Biochemist: A methionine on one helix of our target, the DNA-packaging protein from Salmonella enterica, sits against two helices of the starting minibinder.

The target sequence is: MTSKTDLIARIGLLSEQLGRELPRTGTVAELEMVIASAEAEFEMLSEPADEQGEIICEDLTEGAGAQAGDADETDSEAGATRPVRLSTTLDIYHYMNGKRVREIVAAGREIVIDSSEAGALIAAGHAGAL

The starting binder is: SSKTKKLVIKAFKIILKIIEKLIKKKEKGEEPKEEEVEKEIEKELEEELEGEEIEPARRFLSYKAKQLRRMSKRKLKRAYRVYKKVVDKLEAN

This is the structural model for those sequences.
Amino acid sequence: MTSKTDLIARIGLLSEQLGRELPRTGTVAELEMVIASAEAEFEMLSEPADEQGEIICEDLTEGAGAQAGDADETDSEAGATRPVRLSTTLDIYHYMNGKRVREIVAAGREIVIDSSEAGALIAAGHAGAL
Amino acid sequence: SSKTKKLVIKAFKIILKIIEKLIKKKEKGEEPKEEEVEKEIEKELEEELEGEEIEPARRFLSYKAKQLRRMSKRKLKRAYRVYKKVVDKLEAN
């Protein structure tokens, strides 16, 4: 009934709405899953659910410290990165002049890497947060 | 079609389980590894799906899991609500 060509066209529209590329190959079933997922992703991005607690319930009792919890978690899509200083010489991807490069980086050197990877290195004792 | 819709529902339910597991790992401060997530996907696929529809679901879930692993805990909680809403809508139709 729904042709694969129609599904691919719809994926193209969703890709434009999301501003990123989506998978366009696979079976009809796979493409339908991609479409449903992209629609869900678009809903997630468009607004904090209108209902998401517009109940600013004034949890003042615990609010004092809690609301300081990162006002901006900064959506960070744009390359959530952070600086770290390596405690161990590692062959690692890092950013230099806006470009991602891979090289062996000596211990003691300060580099900028993906935030998720930085957390893993710090937890493993291979780097320190700056 | 109805058959494809049921497959989508099952795949999205697996996504919900993956999101729950990722949230729990992030609450403990652990980093979810790609291999652990892929193993969980295979386990859920074998329990929920049969026949030749497993492979398309595996490809989709592997792709989606890569996205989900990179999300913050806050984004994962939001994603959970959205996917749950989609599943409920599909089941009601």

What holds them together?

Structural biologist: All structures and outcomes here are computed predictions, not measurements. That methionine, M33, meets binder V8 and F60. Binder F12, V82 and Y83 cover the target helix from A36 to M44, while binder R59 pairs with target E30.

Biochemist: Each trial alters the baseline, the best binder so far. Does binding rise after T4Y, Q67Y and R70F?

Structural biologist: No, predicted binding stays about flat. In a shifted pose, Y4 extends from target E32 to V28 and A29, Y67 rests against target R20, and F70 only grazes the target. The extra contact brings no clear benefit, so the baseline stands.

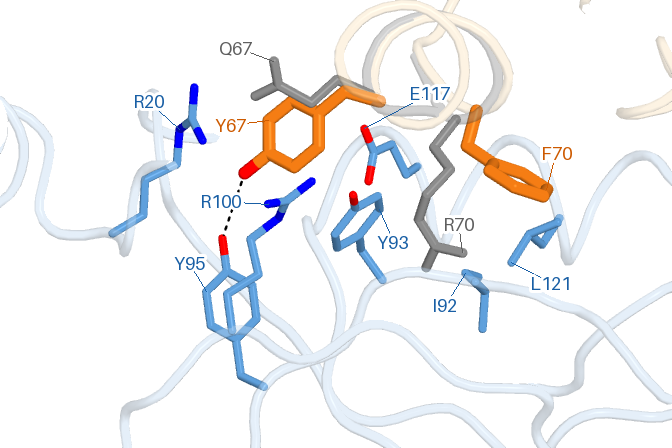
Q67Y and R70F near target R20 and L121, with old side chains gray, new ones orange and target residues blue. Only one of the repeated predictions is pictured each time, with dashes for its possible hydrogen bonds; the text goes by what most predictions agree on, which may be fewer bonds.

Biochemist: Would you expect Q67E, A79M and V82A to destabilise the complex?

Structural biologist: No, it is likely stabilised, and this becomes the baseline. The pose shifts. Where glutamine hardly reached, E67 forms a salt bridge with target R20. On helix 4, the longer M79 lies against target E41 and M44, while A82 keeps only target A40. Charge pairing and a better fit may both contribute.

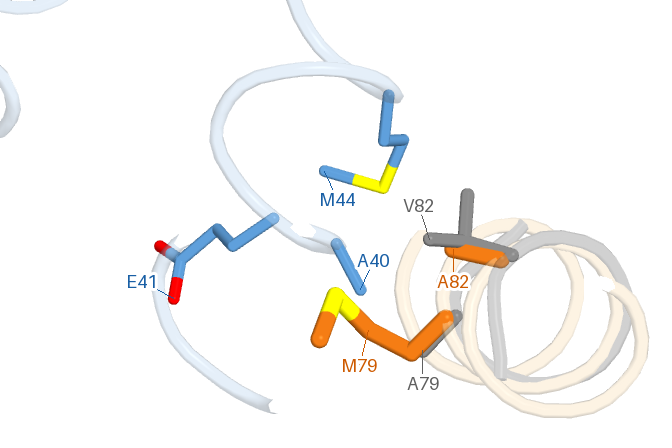
V82A and A79M beside target A40, E41 and M44.

Biochemist: In what direction, if any, would P56I, A82T and V86M move binding?

Structural biologist: Downward, by prediction. The larger side chains all gain neighbours: I56 meets target A29 and E30, T82 target M44, and M86 target E39. But the pose moves, and binder A11 and Y83 leave target M33 and A40, perhaps outweighing those gains.

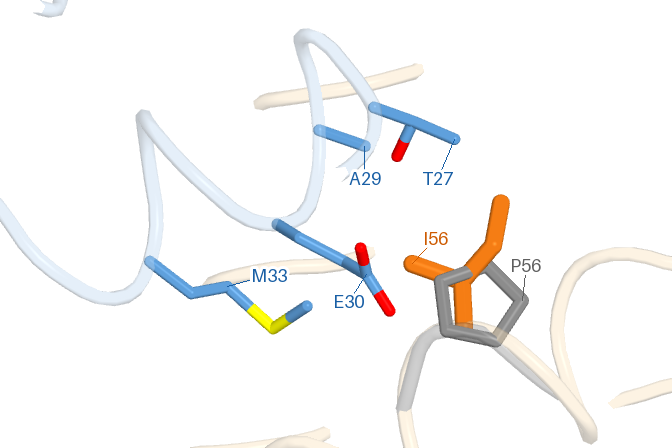
P56I near target T27, A29, E30 and M33.

Biochemist: Would a variant with V8P, F60M and V86A lose its grip?

Structural biologist: Yes, its predicted grip loosens greatly, and no reliable pose emerges. V8 and F60 both covered target M33, and V86 touched target A40. Proline may also disrupt helix 1.

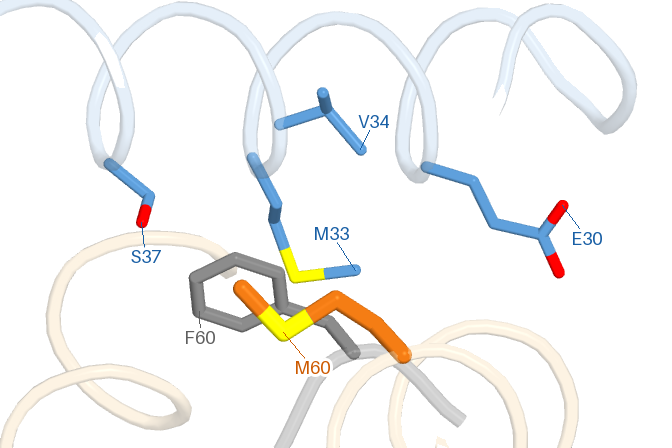
F60M with target M33, V34 and S37.

Biochemist: Does binding rise after F12Y and P56L?

Structural biologist: No, predicted binding falls sharply, leaving the pose uncertain. F12 lay across target M33, A36 and S37, while P56 only skimmed the target. Either added bulk could be responsible.

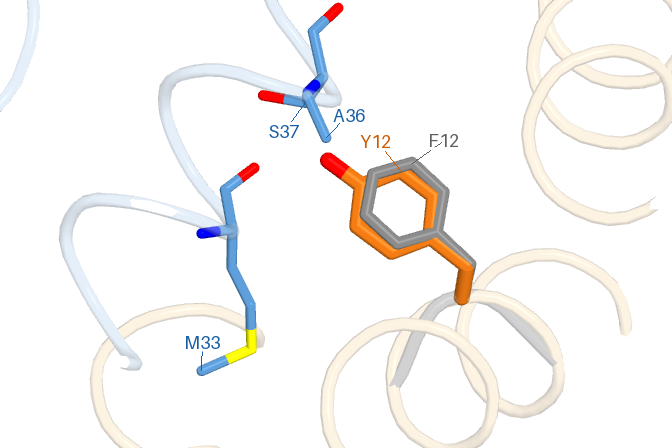
F12Y, laid onto the earlier pose, beside target M33, A36 and S37.

Biochemist: Would T4H, F60L and E67W destabilise the complex?

Structural biologist: Yes, likely severely, and the binder cannot be placed with confidence. T4 touched target A29 and E32. The other replacements remove the ring over target M33 and the charge facing target R20, both plausible costs.

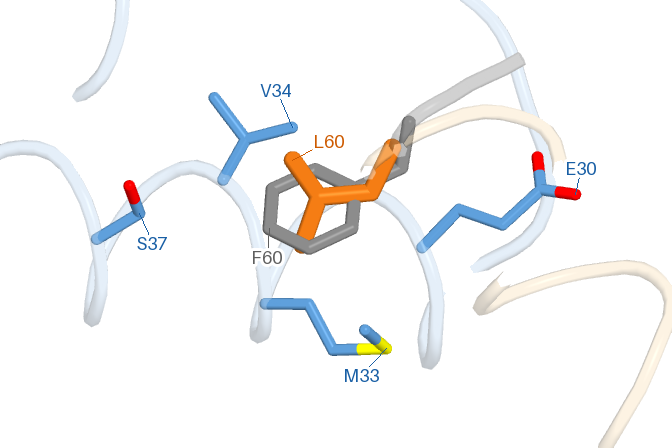
F60L with target M33, V34 and S37.

Biochemist: Which way would Y63W and K75L move binding?

Structural biologist: Upward in the prediction, and both carry forward. Y63 met only target P23; in an adjusted pose, the broader W63 also covers target L22 and V34. L75 reaches target M44, L90 and I104, where lysine had no lasting contact. Both seem to suit these nonpolar patches.

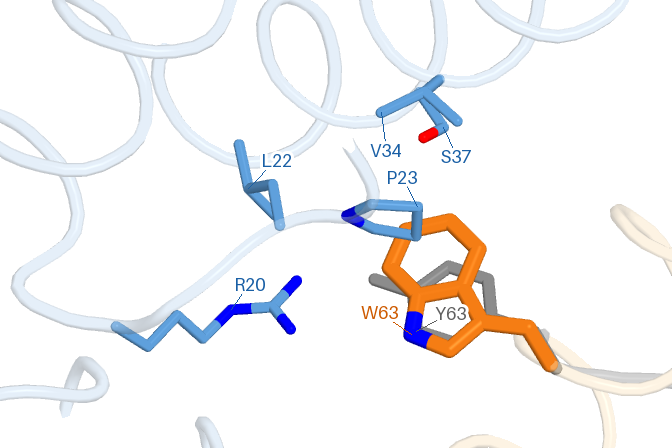
Y63W beside target L22, P23 and V34.

Biochemist: Would the binder lose grip with T4D, R70I and K85R?

Structural biologist: No, its predicted grip tightens greatly, giving a new baseline. I70 keeps target H126 and adds target L90, plausibly extending the nonpolar patch around binder L75. R85 retains the salt bridge to target E47. D4 still touches target A29 but sits near the like-charged target E32, so not every replacement need be helping.

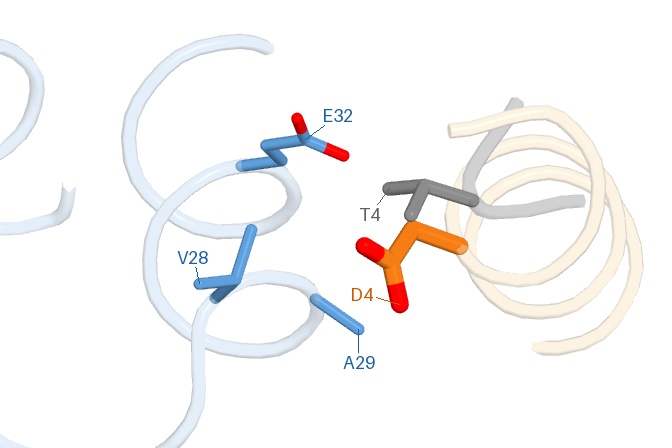
T4D near target V28, A29 and E32.

Biochemist: Does binding rise after E67H, M71Y and L75W?

Structural biologist: No, predicted binding drops steeply. H67 loses the bridge to target R20, which loop residue Y71 merely brushes. W75 keeps target M44 but gives up T89, L90 and I104, and binder I70 disengages as the pose shifts. Tryptophan may be too large for leucine's place.

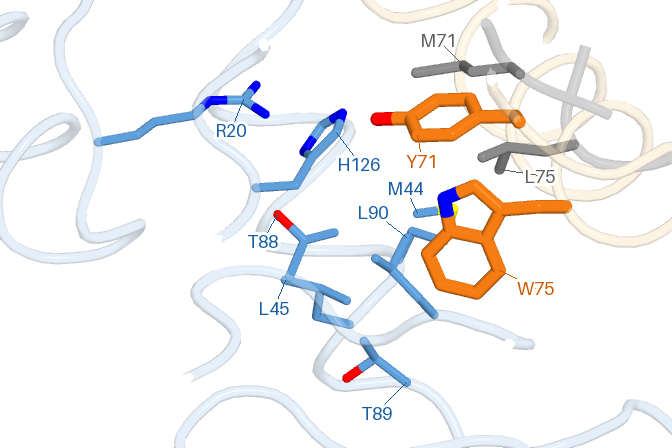
L75W and M71Y with target R20, M44, L45 and L90.

Biochemist: Would L45I, K84Q and D88E destabilise the complex?

Structural biologist: No, stability likely stays about the same, and the baseline is kept. These positions on helices 2 and 4 make no persistent target contact before or after.

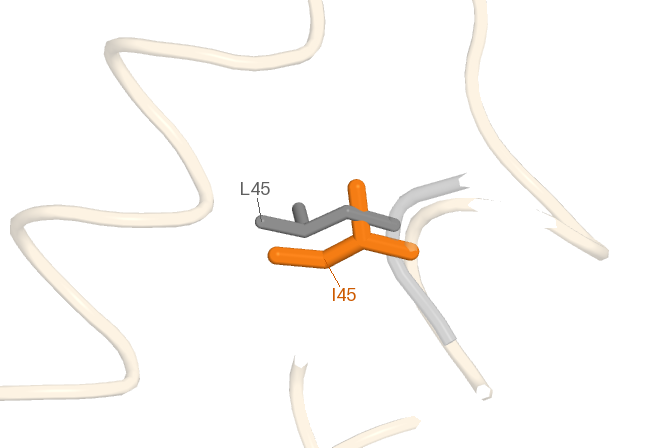
L45I, with no target residue close enough to draw.

Biochemist: Where would F12P, W63Y and Y83H take binding?

Structural biologist: Far downward, as modelled. P12 abandons target M33, A36 and S37, and Y63 loses target L22, P23 and V34. H83 keeps target A40 but not S37. Losing so much aromatic cover is a likely cause, as is proline within a helix.

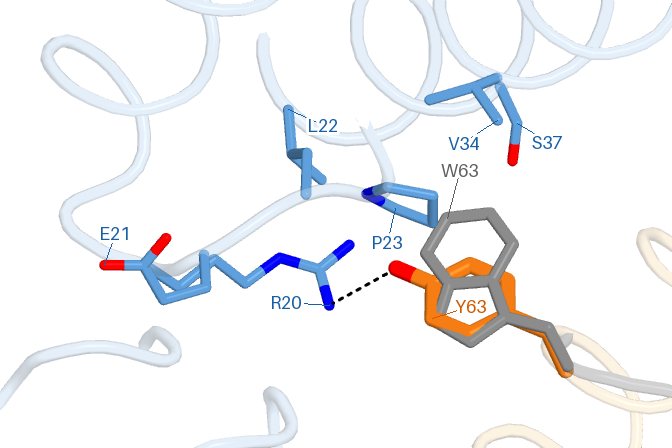
W63Y near target L22, P23 and V34.

Biochemist: Would P32V and I70F loosen the grip?

Structural biologist: Yes, the predicted grip loosens. Loop position 32 stays off the target. F70 keeps target H126 but trades L90 for L121 and A124. The L90 contact may be worth more, though the loop replacement could matter too.

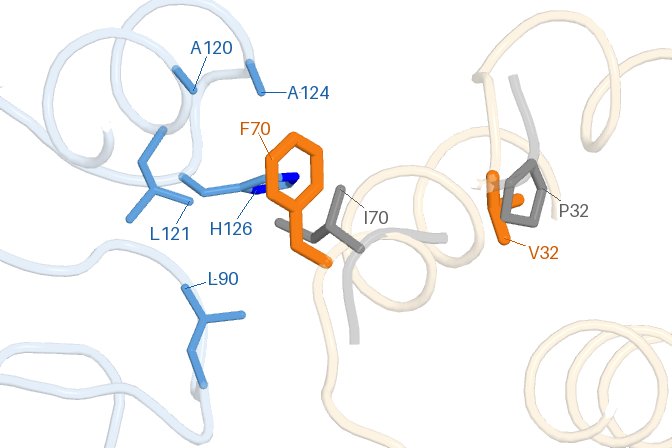
I70F and P32V, with target L90, L121, A124 and H126.

Biochemist: Does binding rise after K64G and R74Q?

Structural biologist: No, predicted binding falls a long way. K64 bridged to target E41 and R74 to target D91, and neither new residue holds a contact. The pose shifts, also separating binder E67 from target R20. Glycine may additionally weaken helix 3.

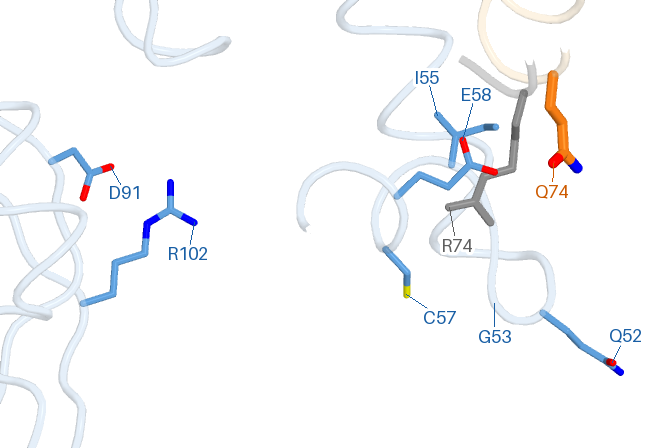
R74Q near target Q52, D91 and R102.

Biochemist: Would you expect A57P, R74N and A82F to destabilise the complex?

Structural biologist: Yes, heavily, with no dependable predicted pose. N74 lacks the charge that paired with target D91. Proline could distort helix 3 near target M33, and phenylalanine could crowd target A40, where alanine fitted.

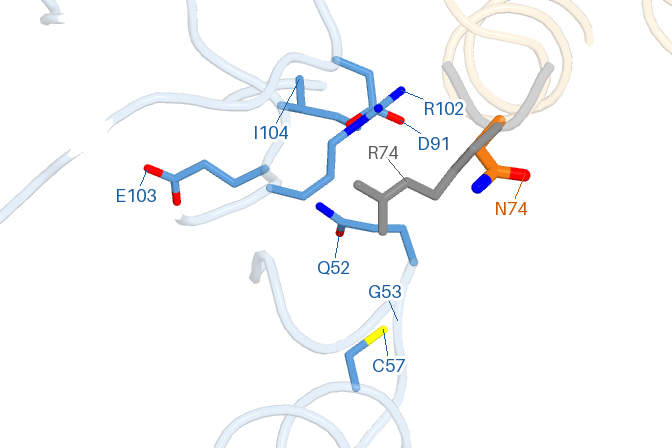
R74N, laid onto the earlier pose, near target D91 and R102.

Biochemist: In what direction would K21R, L68F and D88E move binding?

Structural biologist: Upward, by prediction, so all three join the baseline. None touches the target steadily, before or after. Binder M79 regains target M44 and binder F60 leaves target V34, but the contacts don't explain the gain.

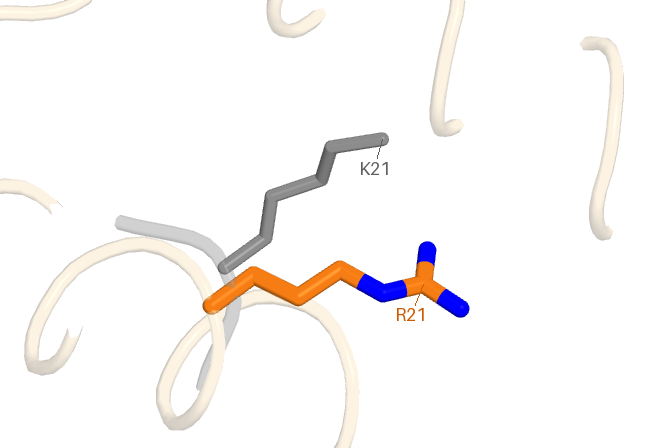
K21R, with no target residue close enough to draw.

Biochemist: Would a K64L and E67S variant lose grip?

Structural biologist: Yes, its predicted grip weakens. L64 removes a positive charge near target R20 but makes no contact itself. S67 is short and neutral, and the lost bridge to that arginine probably outweighs any relief from repulsion.

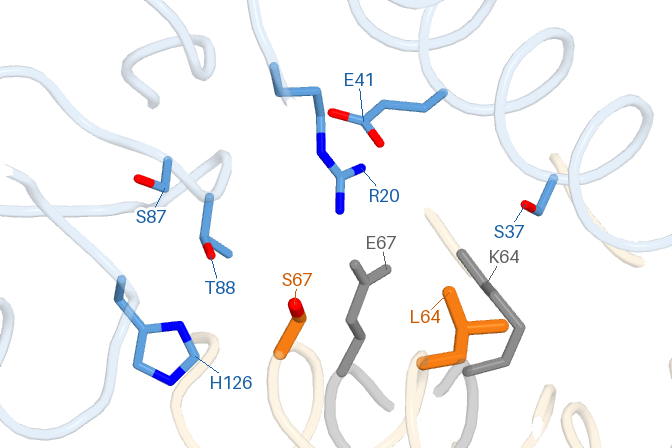
E67S and K64L near target R20, E41 and T88.

Biochemist: Does binding rise after F12Y, F60L and R74V?

Structural biologist: No, predicted binding falls. Y12 keeps its contacts and adds hydrogen bonding to the target backbone, so tyrosine can fit here. However, L60 holds target M33 without S37, and V74 loses target I55 and the bridge to D91.

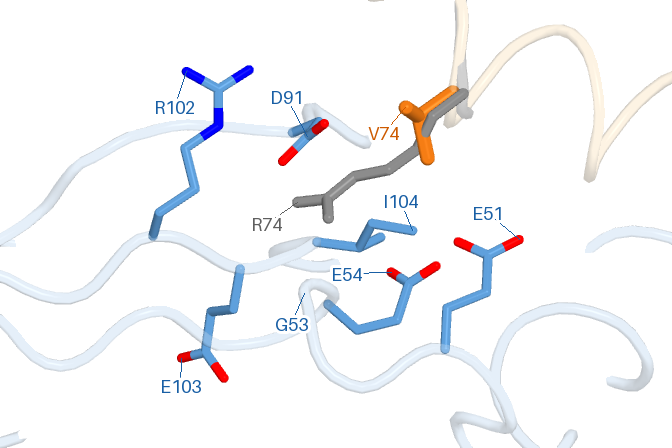
R74V near target D91 and R102.

Biochemist: Would P56H, R74V and M79Y destabilise the complex?

Structural biologist: Yes, that is likely. H56 touches target T27 as proline did, and Y79 adds a hydrogen bond to target E41. But V74 again forfeits the bridge to target D91, and binder L75 and A82 slip off target M44 and A40.

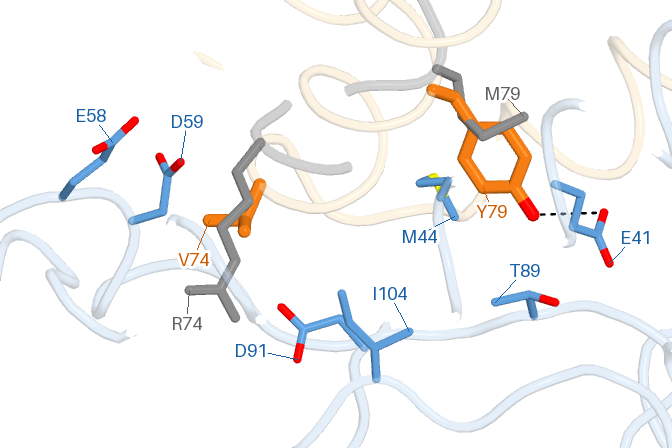
R74V and M79Y with target E41, M44 and D91.

Biochemist: Which design is best overall?

Structural biologist: The baseline formed by adding K21R, L68F and D88E. It also carries T4D, Y63W, Q67E, R70I, K75L, A79M, V82A and K85R. It has a confident modelled interface and is predicted to bind far better than the start.

Its sequence is: SSKDKKLVIKAFKIILKIIERLIKKKEKGEEPKEEEVEKEIEKELEEELEGEEIEPARRFLSWKAKEFRIMSKRLLKRMYRAYKRVVEKLEAN

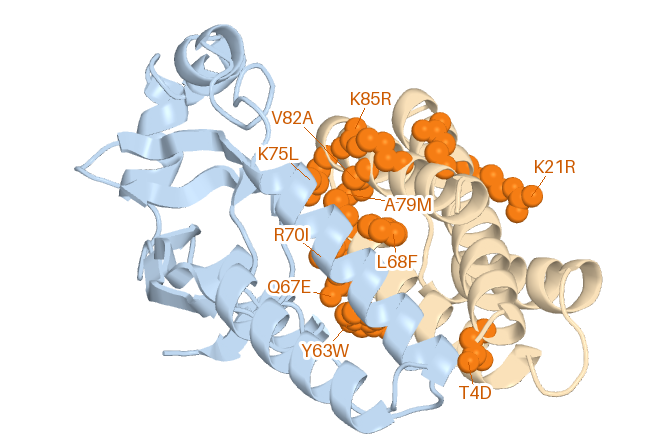
The final complex, with the target pale blue, the binder pale orange and side chains that differ from the start as orange spheres.

Biochemist: What does this target want from a binder?

Structural biologist: The predictions favor nonpolar cover on three patches: binder V8 and the aromatic F12 and F60 around target M33; a broad W63 over target L22, P23 and V34; and aliphatic I70 and L75 against target L90. Along helix 4, they favor M79 on target M44, with a small A82 and an aromatic Y83 at target A40.

They also favor complementary charges: binder E67 with target R20, R74 with target D91, R59 with target E30, and R85 with target E47. They disfavor losing the charges at binder positions 67 and 74, introducing proline or glycine into the contacting helices, and enlarging L75 or A82. Because replacements always come in groups, each preference remains an inference.